# Residue replacements in a nanobody designed against a Listeria MmcQ/YjbR family DNA-binding protein

Target sequence: MNYEQTLQEKVALCLTLQGAKETFPFDNKMHALTIGGKIFALIHMYHGDLFVSVKCQPEKIDQLRDEYQSIIPGYHLNKKHWITLVINEKYDVEPKIEMALIQNSYQLIFDKLPKKAQYTVKFSTND

Starting nanobody: QVQLVESGGGSVQAGGSLRLSCAASGSISNLVLVGWFRQAPGKEREGVAALGTSSGITYYADSVKGRFTVSLDNAKNTVYLQMNSLKPEDTALYYCAAFRLRRGGGGSTKGRPYWGQGTQVTVSA

Computed backbone of the complex, before any changes:
Amino acid sequence: MNYEQTLQEKVALCLTLQGAKETFPFDNKMHALTIGGKIFALIHMYHGDLFVSVKCQPEKIDQLRDEYQSIIPGYHLNKKHWITLVINEKYDVEPKIEMALIQNSYQLIFDKLPKKAQYTVKFSTND
Amino acid sequence: QVQLVESGGGSVQAGGSLRLSCAASGSISNLVLVGWFRQAPGKEREGVAALGTSSGITYYADSVKGRFTVSLDNAKNTVYLQMNSLKPEDTALYYCAAFRLRRGGGGSTKGRPYWGQGTQVTVSA
């Protein structure tokens, strides 16, 4: 697996979502994907694995972790509200589920934005 | 250094099909994702479908899942969007966009895909 190329693919996928921006609030290796200044995905390498952390409804986290060995509690984030997809040679999350989790995180963050920020996100360009 | 040219748009009745093409040229060897976007008058540009160029993994918006298919012809450097069971709400200007592998760390907040100029799709009731 080419981890740098896979990382860039996941970043690009997040950037297809309306108003998404890539930022580096911690260091240049931690890719924070934001809307309205709020993170909906955090993407980085950790000990040789690719980590993709996304927000999730607390009531769904236990079931996801039971079903997928590659899903763990959020790293660096509130574990009640965040999960991490651990991408390596044993990755077990299907692409459709992965995309659904990313989209779900986007929606959860969007729904909590102030109305002005929601408007700005809806009418921003994906430049 | 990447040029994208869309084609295949047109007018069709609801239930019909169209196939869009996005021909890529220039420095294309390190693209990581190519996606299709659309924008209807007075609405936001939205992602429709995307394809990981090395992984072959395809991604779809819920509104088009099961109706649209994205594919790649490496020999022609062309990405296709097959659109079936078209609905009036699919009426939009369709763009392709390509994301390049960025080297040397990501200090920039202005990552920029390359965009085509778009092709119009109109679906009448």
């Amino acid at each position: 697996m080419n981890y740098e190329q896979t990382l860039q693919e996941k970043v690009a996928l997040c950037l297809t979502l309306q108003g998404a921006k890539e930022t580096f609030p911690f260091d240049n290796k931690m890719h924070a994907l934001t809307i309205g200044g709020k993170i909906f995905a955090l993407i980085h390498m950790y000990h040789g694995d690719l980590f993709v952390s996304v927000k999730c409804q607390p009531e769904k986290i236990d079931q996801l972790r039971d079903e997928y060995q590659s899903i763990i509690p959020g790293y660096h984030l509130n574990k009640k509200h965040w999960i991490t997809l651990v991408i390596n040679e044993k990755y077990d999350v299907e692409p459709k589920i992965e995309m659904a989790l990313i989209q779900n995180s986007y929606q959860l963050i969007f729904d909590k934005l102030p109305k002005k920020a929601q408007y700005t996100v809806k009418f921003s360009t994906n430049d | 250094q990447v040029q994208l040219v869309e084609s295949g748009g047109g007018s069709v009745q609801a239930g019909g099909s169209l196939r869009l093409s996005c021909a890529a040229s220039g420095s294309i060897s390190n693209l990581v994702l190519v996606g299709w976007f659309r924008q209807a008058p007075g609405k936001e540009r939205e992602g429709v479908a995307a394809l990981g160029t090395s992984s072959g993994i395809t991604y779809y918006a819920d509104s088009v899942k099961g109706r649209f298919t994205v594919s790649l012809d490496n020999a022609k450097n062309t990405v296709y969007l097959q659109m079936n069971s078209l609905k009036p709400e699919d009426t939009a200007l369709y763009y392709c966009a390509a994301f390049r592998l960025r080297r040397g760390g990501g200090g920039s907040t202005k990552g920029r895909p390359y965009w085509g100029q778009g092709t119009q799709v109109t679906v009448s009731a």

The site centred on the target helix bearing Gln5, Gln8, Glu9, Ala12, Leu13, Leu15 and Thr16. Binder Leu33, Phe37 and Phe99 covered the largely nonpolar stretch from Ala12 to Thr16, while binder Val32 and Leu101 lay against target Gln8. In CDR2, Ser54 hydrogen-bonded to target Gln5, and Ser55 and Tyr59 to target Glu9. In CDR3, Arg102 formed a salt bridge with target Glu22.

Numbering is sequential along each chain and follows no antibody scheme. All structures and outcomes described here were predicted by a model and remain unverified by experiment.

Round 1. With Val32Tyr/Gly107Met, predicted affinity fell far below that of the starting design. Val32 had rested on target Gln8, Gly107 had no regular partner, and the variant could not be placed reliably. Tyrosine may have crowded the helix, although its effect was not isolated.

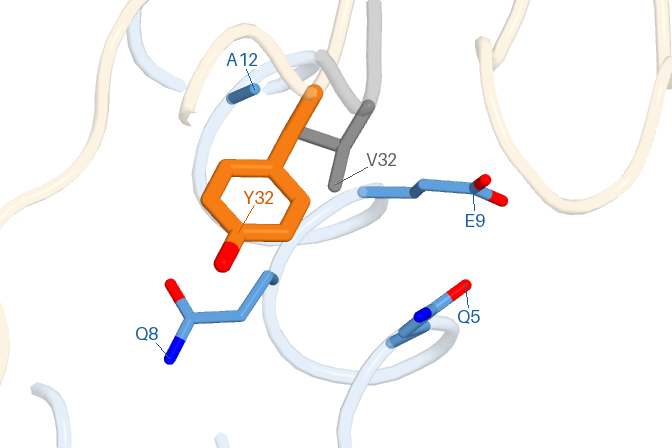
Val32Tyr is shown near target Gln5, Gln8, Glu9 and Ala12, with the old side chain gray, the new one orange and target residues blue. Dashes in these pictures mark polar contacts in a single prediction; the text counts only contacts that most of the models share.

Round 2. Against the target, the Arg112Lys variant was predicted to perform on par with the running best, and it was not retained. Lysine kept the positive charge and gained contact with target Asp127, while binder Glu44 left target Gln18.

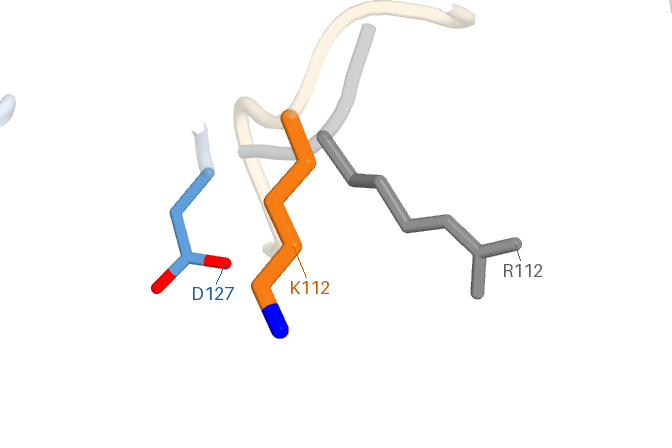
Arg112Lys is shown beside target Asp127.

Round 3. If Ser55Gly/Leu101His was made, binding was expected to be much poorer. No dependable binding mode emerged. Glycine removed the hydroxyl that had bonded to target Glu9, and histidine put a polar ring where leucine had met target Gln8. Either could have been responsible.

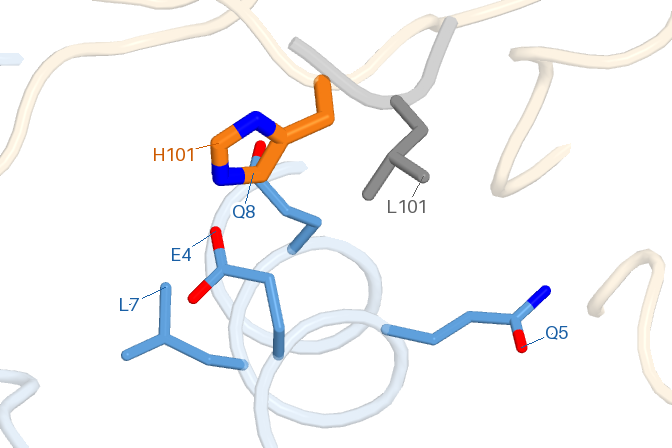
Leu101His, overlaid on the earlier pose, is shown with target Glu4, Gln5, Leu7 and Gln8.

Round 4. Checked in silico, Leu33Met/Ser55Asp/Tyr59Gln/Ser108Gly looked like a large downgrade, with an uncertain pose. Aspartate plausibly repelled target Glu9, the former partner of Ser55. Glutamine also lacked the ring that Tyr59 had laid against target Leu13 and Met99.

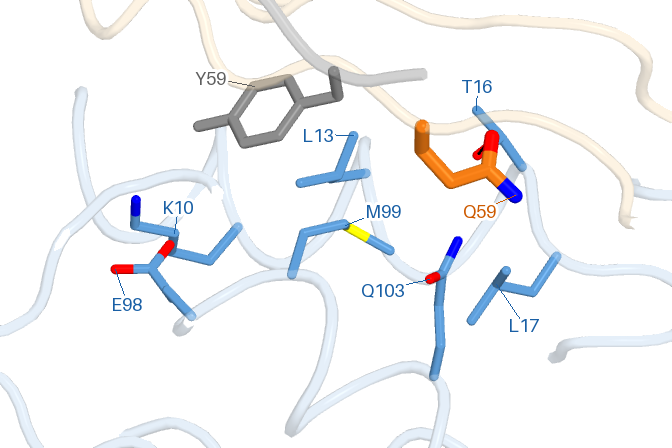
Tyr59Gln is shown among target residues including Lys10, Leu13, Glu98 and Met99.

Round 5. As a result of Ser54Arg/Phe99Leu/Arg102Ile/Gly106Pro, predicted affinity decreased sharply, and the complex was poorly defined. Likely costs included the loss of the aromatic ring over target Ala12, Leu15 and Thr16, and of the charge paired with target Glu22.

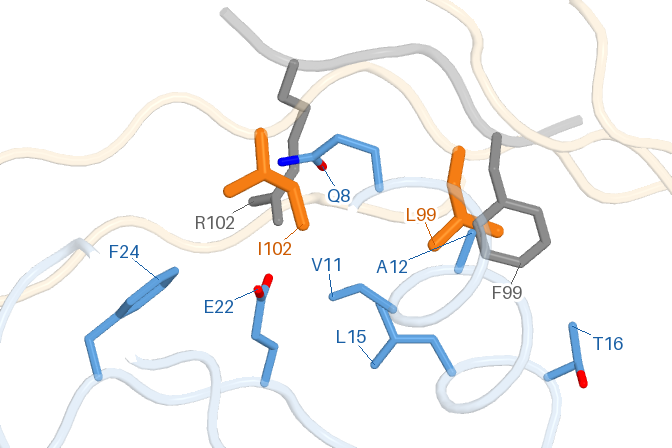
Phe99Leu and Arg102Ile are shown with target residues including Ala12, Leu15, Thr16 and Glu22.

Round 6. With Leu33Val/Tyr59Glu/Leu101His/Gly106Lys, modelled affinity was greatly diminished versus the running best. Val33 touched target Glu9, Ala12 and Leu13, and His101 stayed on target Gln8. Glu59 bonded to target Thr16 but lost the tyrosine's contacts with Glu9 and Leu13. A carboxylate probably suited this partly acidic, partly hydrophobic surface poorly.

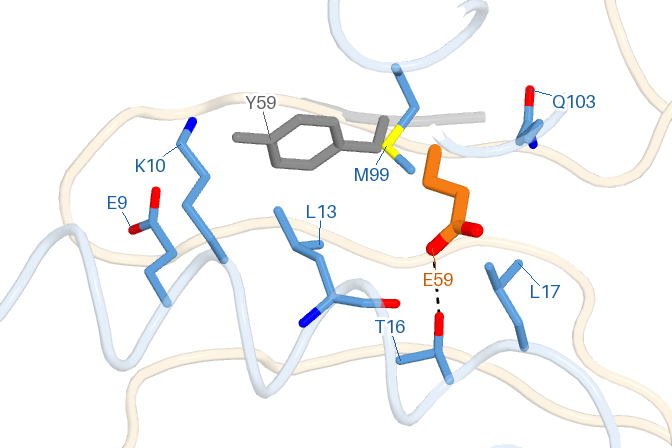
Tyr59Glu is shown with target residues including Glu9, Leu13, Thr16 and Met99.

Round 7. The Gly105Pro variant was predicted to perform far worse than the running best. Neither residue held the target steadily, yet the binder shifted. Tyr59 lost its hydrogen bond to target Glu9, which bonded to the backbone of binder Ser54 and Ser55. Proline may have acted indirectly, by restricting the shape of CDR3.

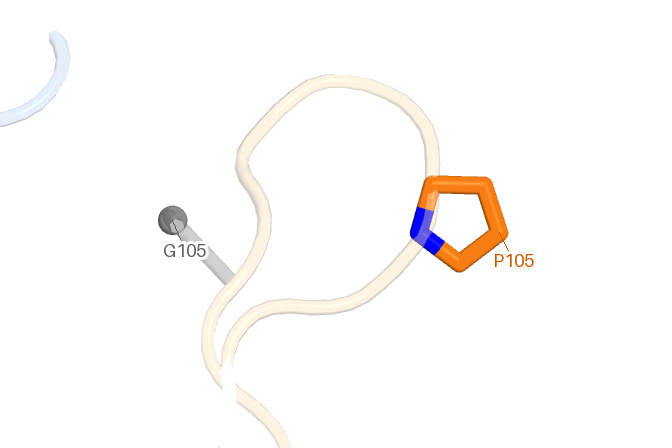
Gly105Pro is shown with the old binder overlaid on the new pose and no target residue near enough to draw.

Round 8. If Arg100Pro/Gly106Ser was made, binding was expected to be better, and this variant became the running best. Position 100 had no persistent contact before or after, and position 106 merely went from grazing target Phe24 to grazing Asn28. Binder Arg102 gained contact with target Leu15, while binder Glu44 left target Gln18. Direct contacts explained little, but both replacements reduced backbone freedom and may have steadied the loop.

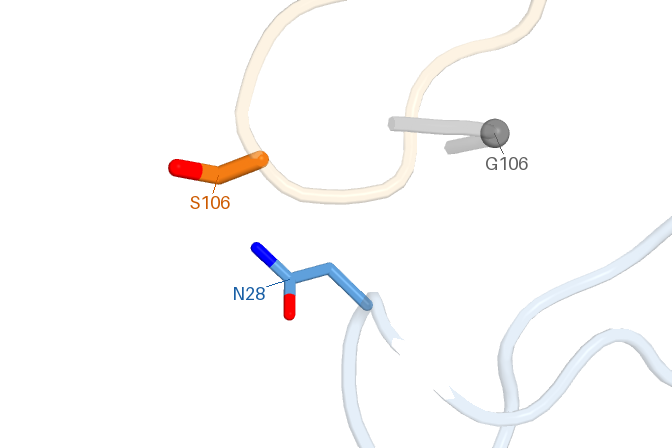
Gly106Ser is shown near target Asn28, with the old binder overlaid on the new pose.

Round 9. Checked in silico on this new background, Arg112Lys again made no appreciable difference and was set aside. A marginal contact simply moved from target Asn126 to Asp127.

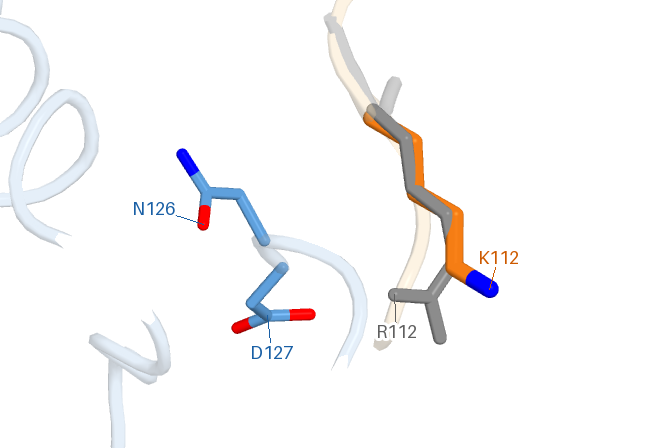
Arg112Lys is shown with target Asn126 and Asp127.

Round 10. As a result of Gly52Arg/Ser55Thr/Phe99Gln/Ser106Arg, computed affinity decreased steeply, leaving no trustworthy pose. Added bulk at positions 52 and 55 may have crowded target Glu9, and polar glutamine was probably a poor substitute for phenylalanine over target Ala12 and Leu15.

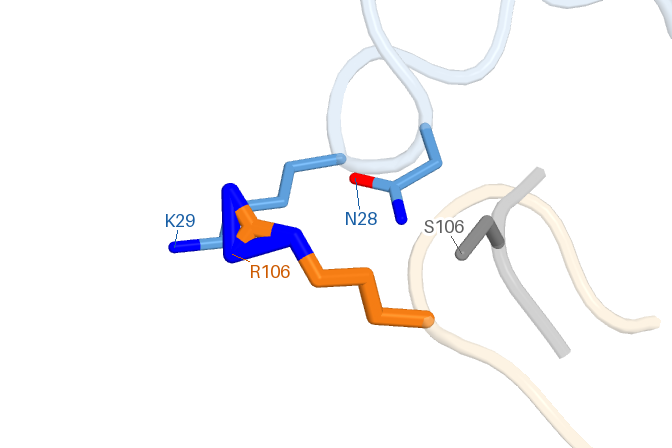
Ser106Arg, overlaid on the earlier pose, is shown near target Asn28 and Lys29.

Round 11. With Val32Thr/Gly52Leu/Tyr59Glu/Leu101Asn, predicted affinity was much diminished, and the binder's placement was unresolved. Both nonpolar side chains on target Gln8 became polar. Glutamate removed the ring lying on target Leu13 and Pro95, and may have repelled target Glu9.

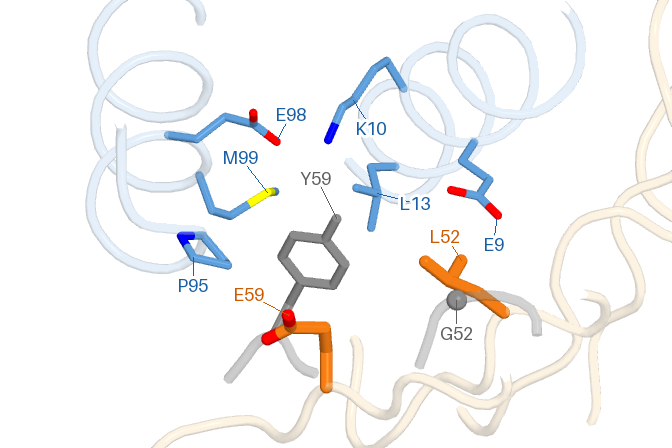
Tyr59Glu and Gly52Leu are shown with target residues including Glu9, Leu13, Pro95 and Glu98.

Round 12. The Ser54Arg variant was predicted to perform better than the running best and was carried forward. Arginine kept the hydrogen bond to target Gln5 and also lay against that residue, a plausible benefit of its length. Binder Val32, Leu33 and Trp115 gained contacts with target Glu9, Leu13 and Asn126, respectively, while binder Leu101 and Arg102 released target Gln8 and Leu15.

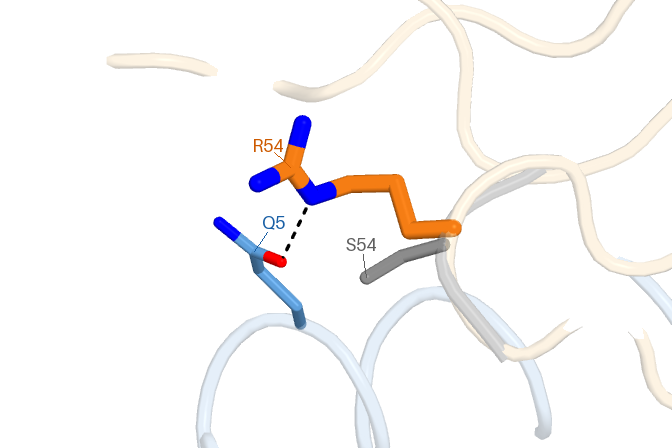
Ser54Arg is shown beside target Gln5.

Round 13. If Arg54Ser/Phe99Tyr/Gly107Asn/Arg112Lys was made, binding was expected to be comparable, so the running best stood. Ser54 kept only the hydrogen bond to target Gln5, and Tyr99 covered target Ala12 and Thr16 but not Leu15. Lys112 still held target Asp127, without the salt bridge that arginine had by then formed. New contacts between Asn107 and target Phe24 and Asn28 may have offset these losses.

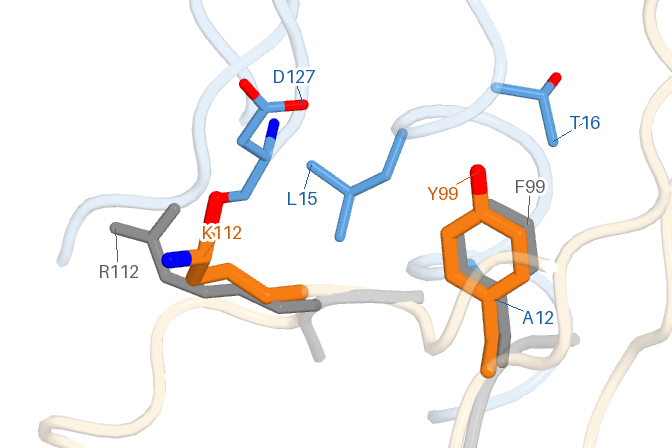
Phe99Tyr and Arg112Lys are shown with target Ala12, Leu15, Thr16 and Asp127.

Round 14. Checked in silico, Val32Thr/Pro100Asn/Gly105Arg/Gly111Arg appeared to be a severe downgrade. Thr32 preserved the valine's contacts, and Arg111 bonded to target Gln8 and paired with Glu22. However, binder Arg102 lost its own bridge to that glutamate, and binder Arg54 lost its bond to target Gln5. Competition between arginines or removal of the proline may have outweighed the extra helix contacts made by binder Leu101.

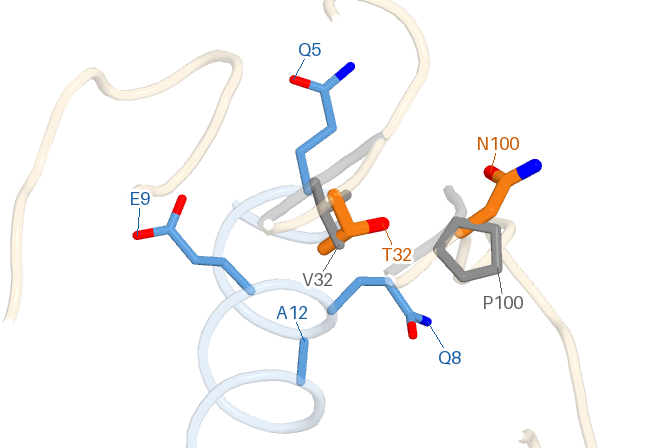
Val32Thr and Pro100Asn are shown with target Gln5, Gln8, Glu9 and Ala12.

Round 15. As a result of Arg54Ser/Ile57Arg/Phe99Tyr/Gly105Pro, predicted affinity increased, and all four replacements were kept. Ile57 had touched only target Pro95. Arg57 added a salt bridge to target Glu98, a bond to the Val93 backbone and contact with Glu94, despite the like charge of target Lys10 nearby. Binder Tyr59 exchanged its bond to target Glu9 for one to Glu98. These gains plausibly outweighed looser contact between Ser54 and target Gln5, and the loss of target Leu15 by position 99, although no replacement was isolated. Pro105 remained off the interface, and the contacts did not explain why it was tolerated here but not in round 7.

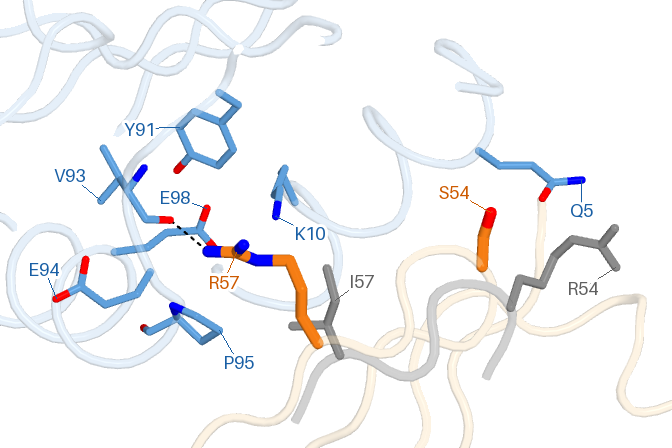
Ile57Arg and Arg54Ser are shown with target residues including Gln5, Lys10, Val93, Glu94, Pro95 and Glu98.

Round 16. With Tyr59Phe/Tyr99Asp, modelled affinity dropped far below the running best. Phe59 stayed on target Leu13, Pro95 and Met99 but, lacking a hydroxyl, lost the bonds to Lys10 and Glu98. Asp99 lost target Thr16 and set a charge against nonpolar Ala12. Either change could have accounted for the decline.

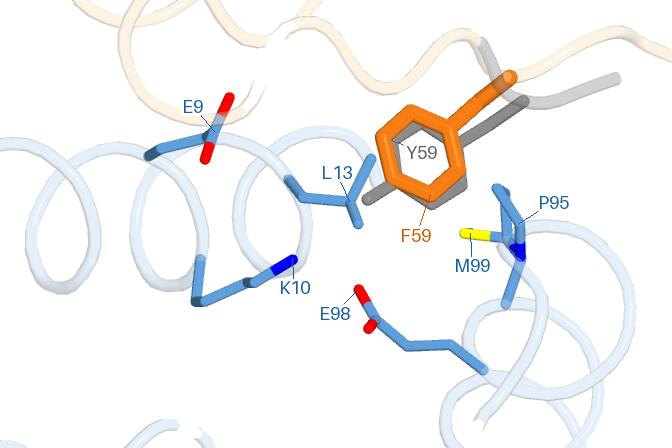
Tyr59Phe is shown with target Glu9, Lys10, Leu13, Pro95, Glu98 and Met99.

The best design overall came from round 15 and differed from the start by Ile57Arg/Phe99Tyr/Arg100Pro/Gly105Pro/Gly106Ser. Its interface was confidently modelled, and its predicted binding was far better than that of the starting design.

Final nanobody: QVQLVESGGGSVQAGGSLRLSCAASGSISNLVLVGWFRQAPGKEREGVAALGTSSGRTYYADSVKGRFTVSLDNAKNTVYLQMNSLKPEDTALYYCAAYPLRRGPSGSTKGRPYWGQGTQVTVSA

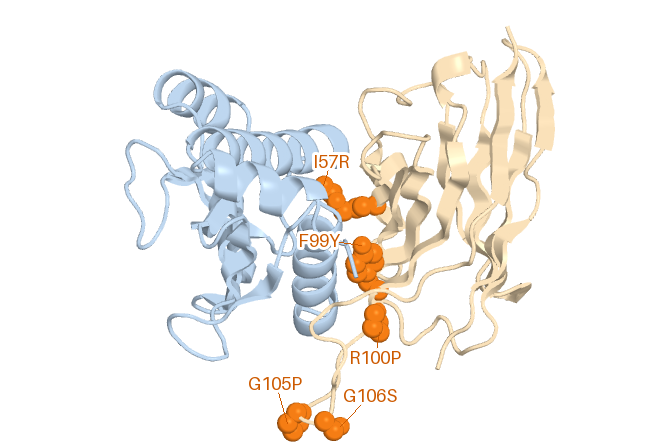
The final complex is shown with the target pale blue, the binder pale orange and side chains that differ from the start as orange spheres.

Along the target helix, the predictions favored an aromatic binder residue at position 99, either phenylalanine or tyrosine, over target Ala12 and Thr16. It was supported by the binder's nonpolar Val32, Leu33, Phe37 and Leu101. They also favored tyrosine at 59, with its ring on target Leu13 and Met99 and its hydroxyl available for hydrogen bonds. Around this core, the preferred design paired a small Ser55 with target Glu9, Arg57 with target Glu98, and Arg102 with target Glu22. Arginine at binder position 54 helped on its own but was dispensable, and position 112 accepted lysine or arginine.

The predictions disfavored variants with acidic or other nonaromatic residues at binder positions 59 and 99, polar residues at 32 and 101, bulk at 52, or a replaced Ser55, although all of this evidence came from combined replacements. Prolines in CDR3 appeared in both better and worse variants, so their predicted value seemed to depend on the surrounding sequence.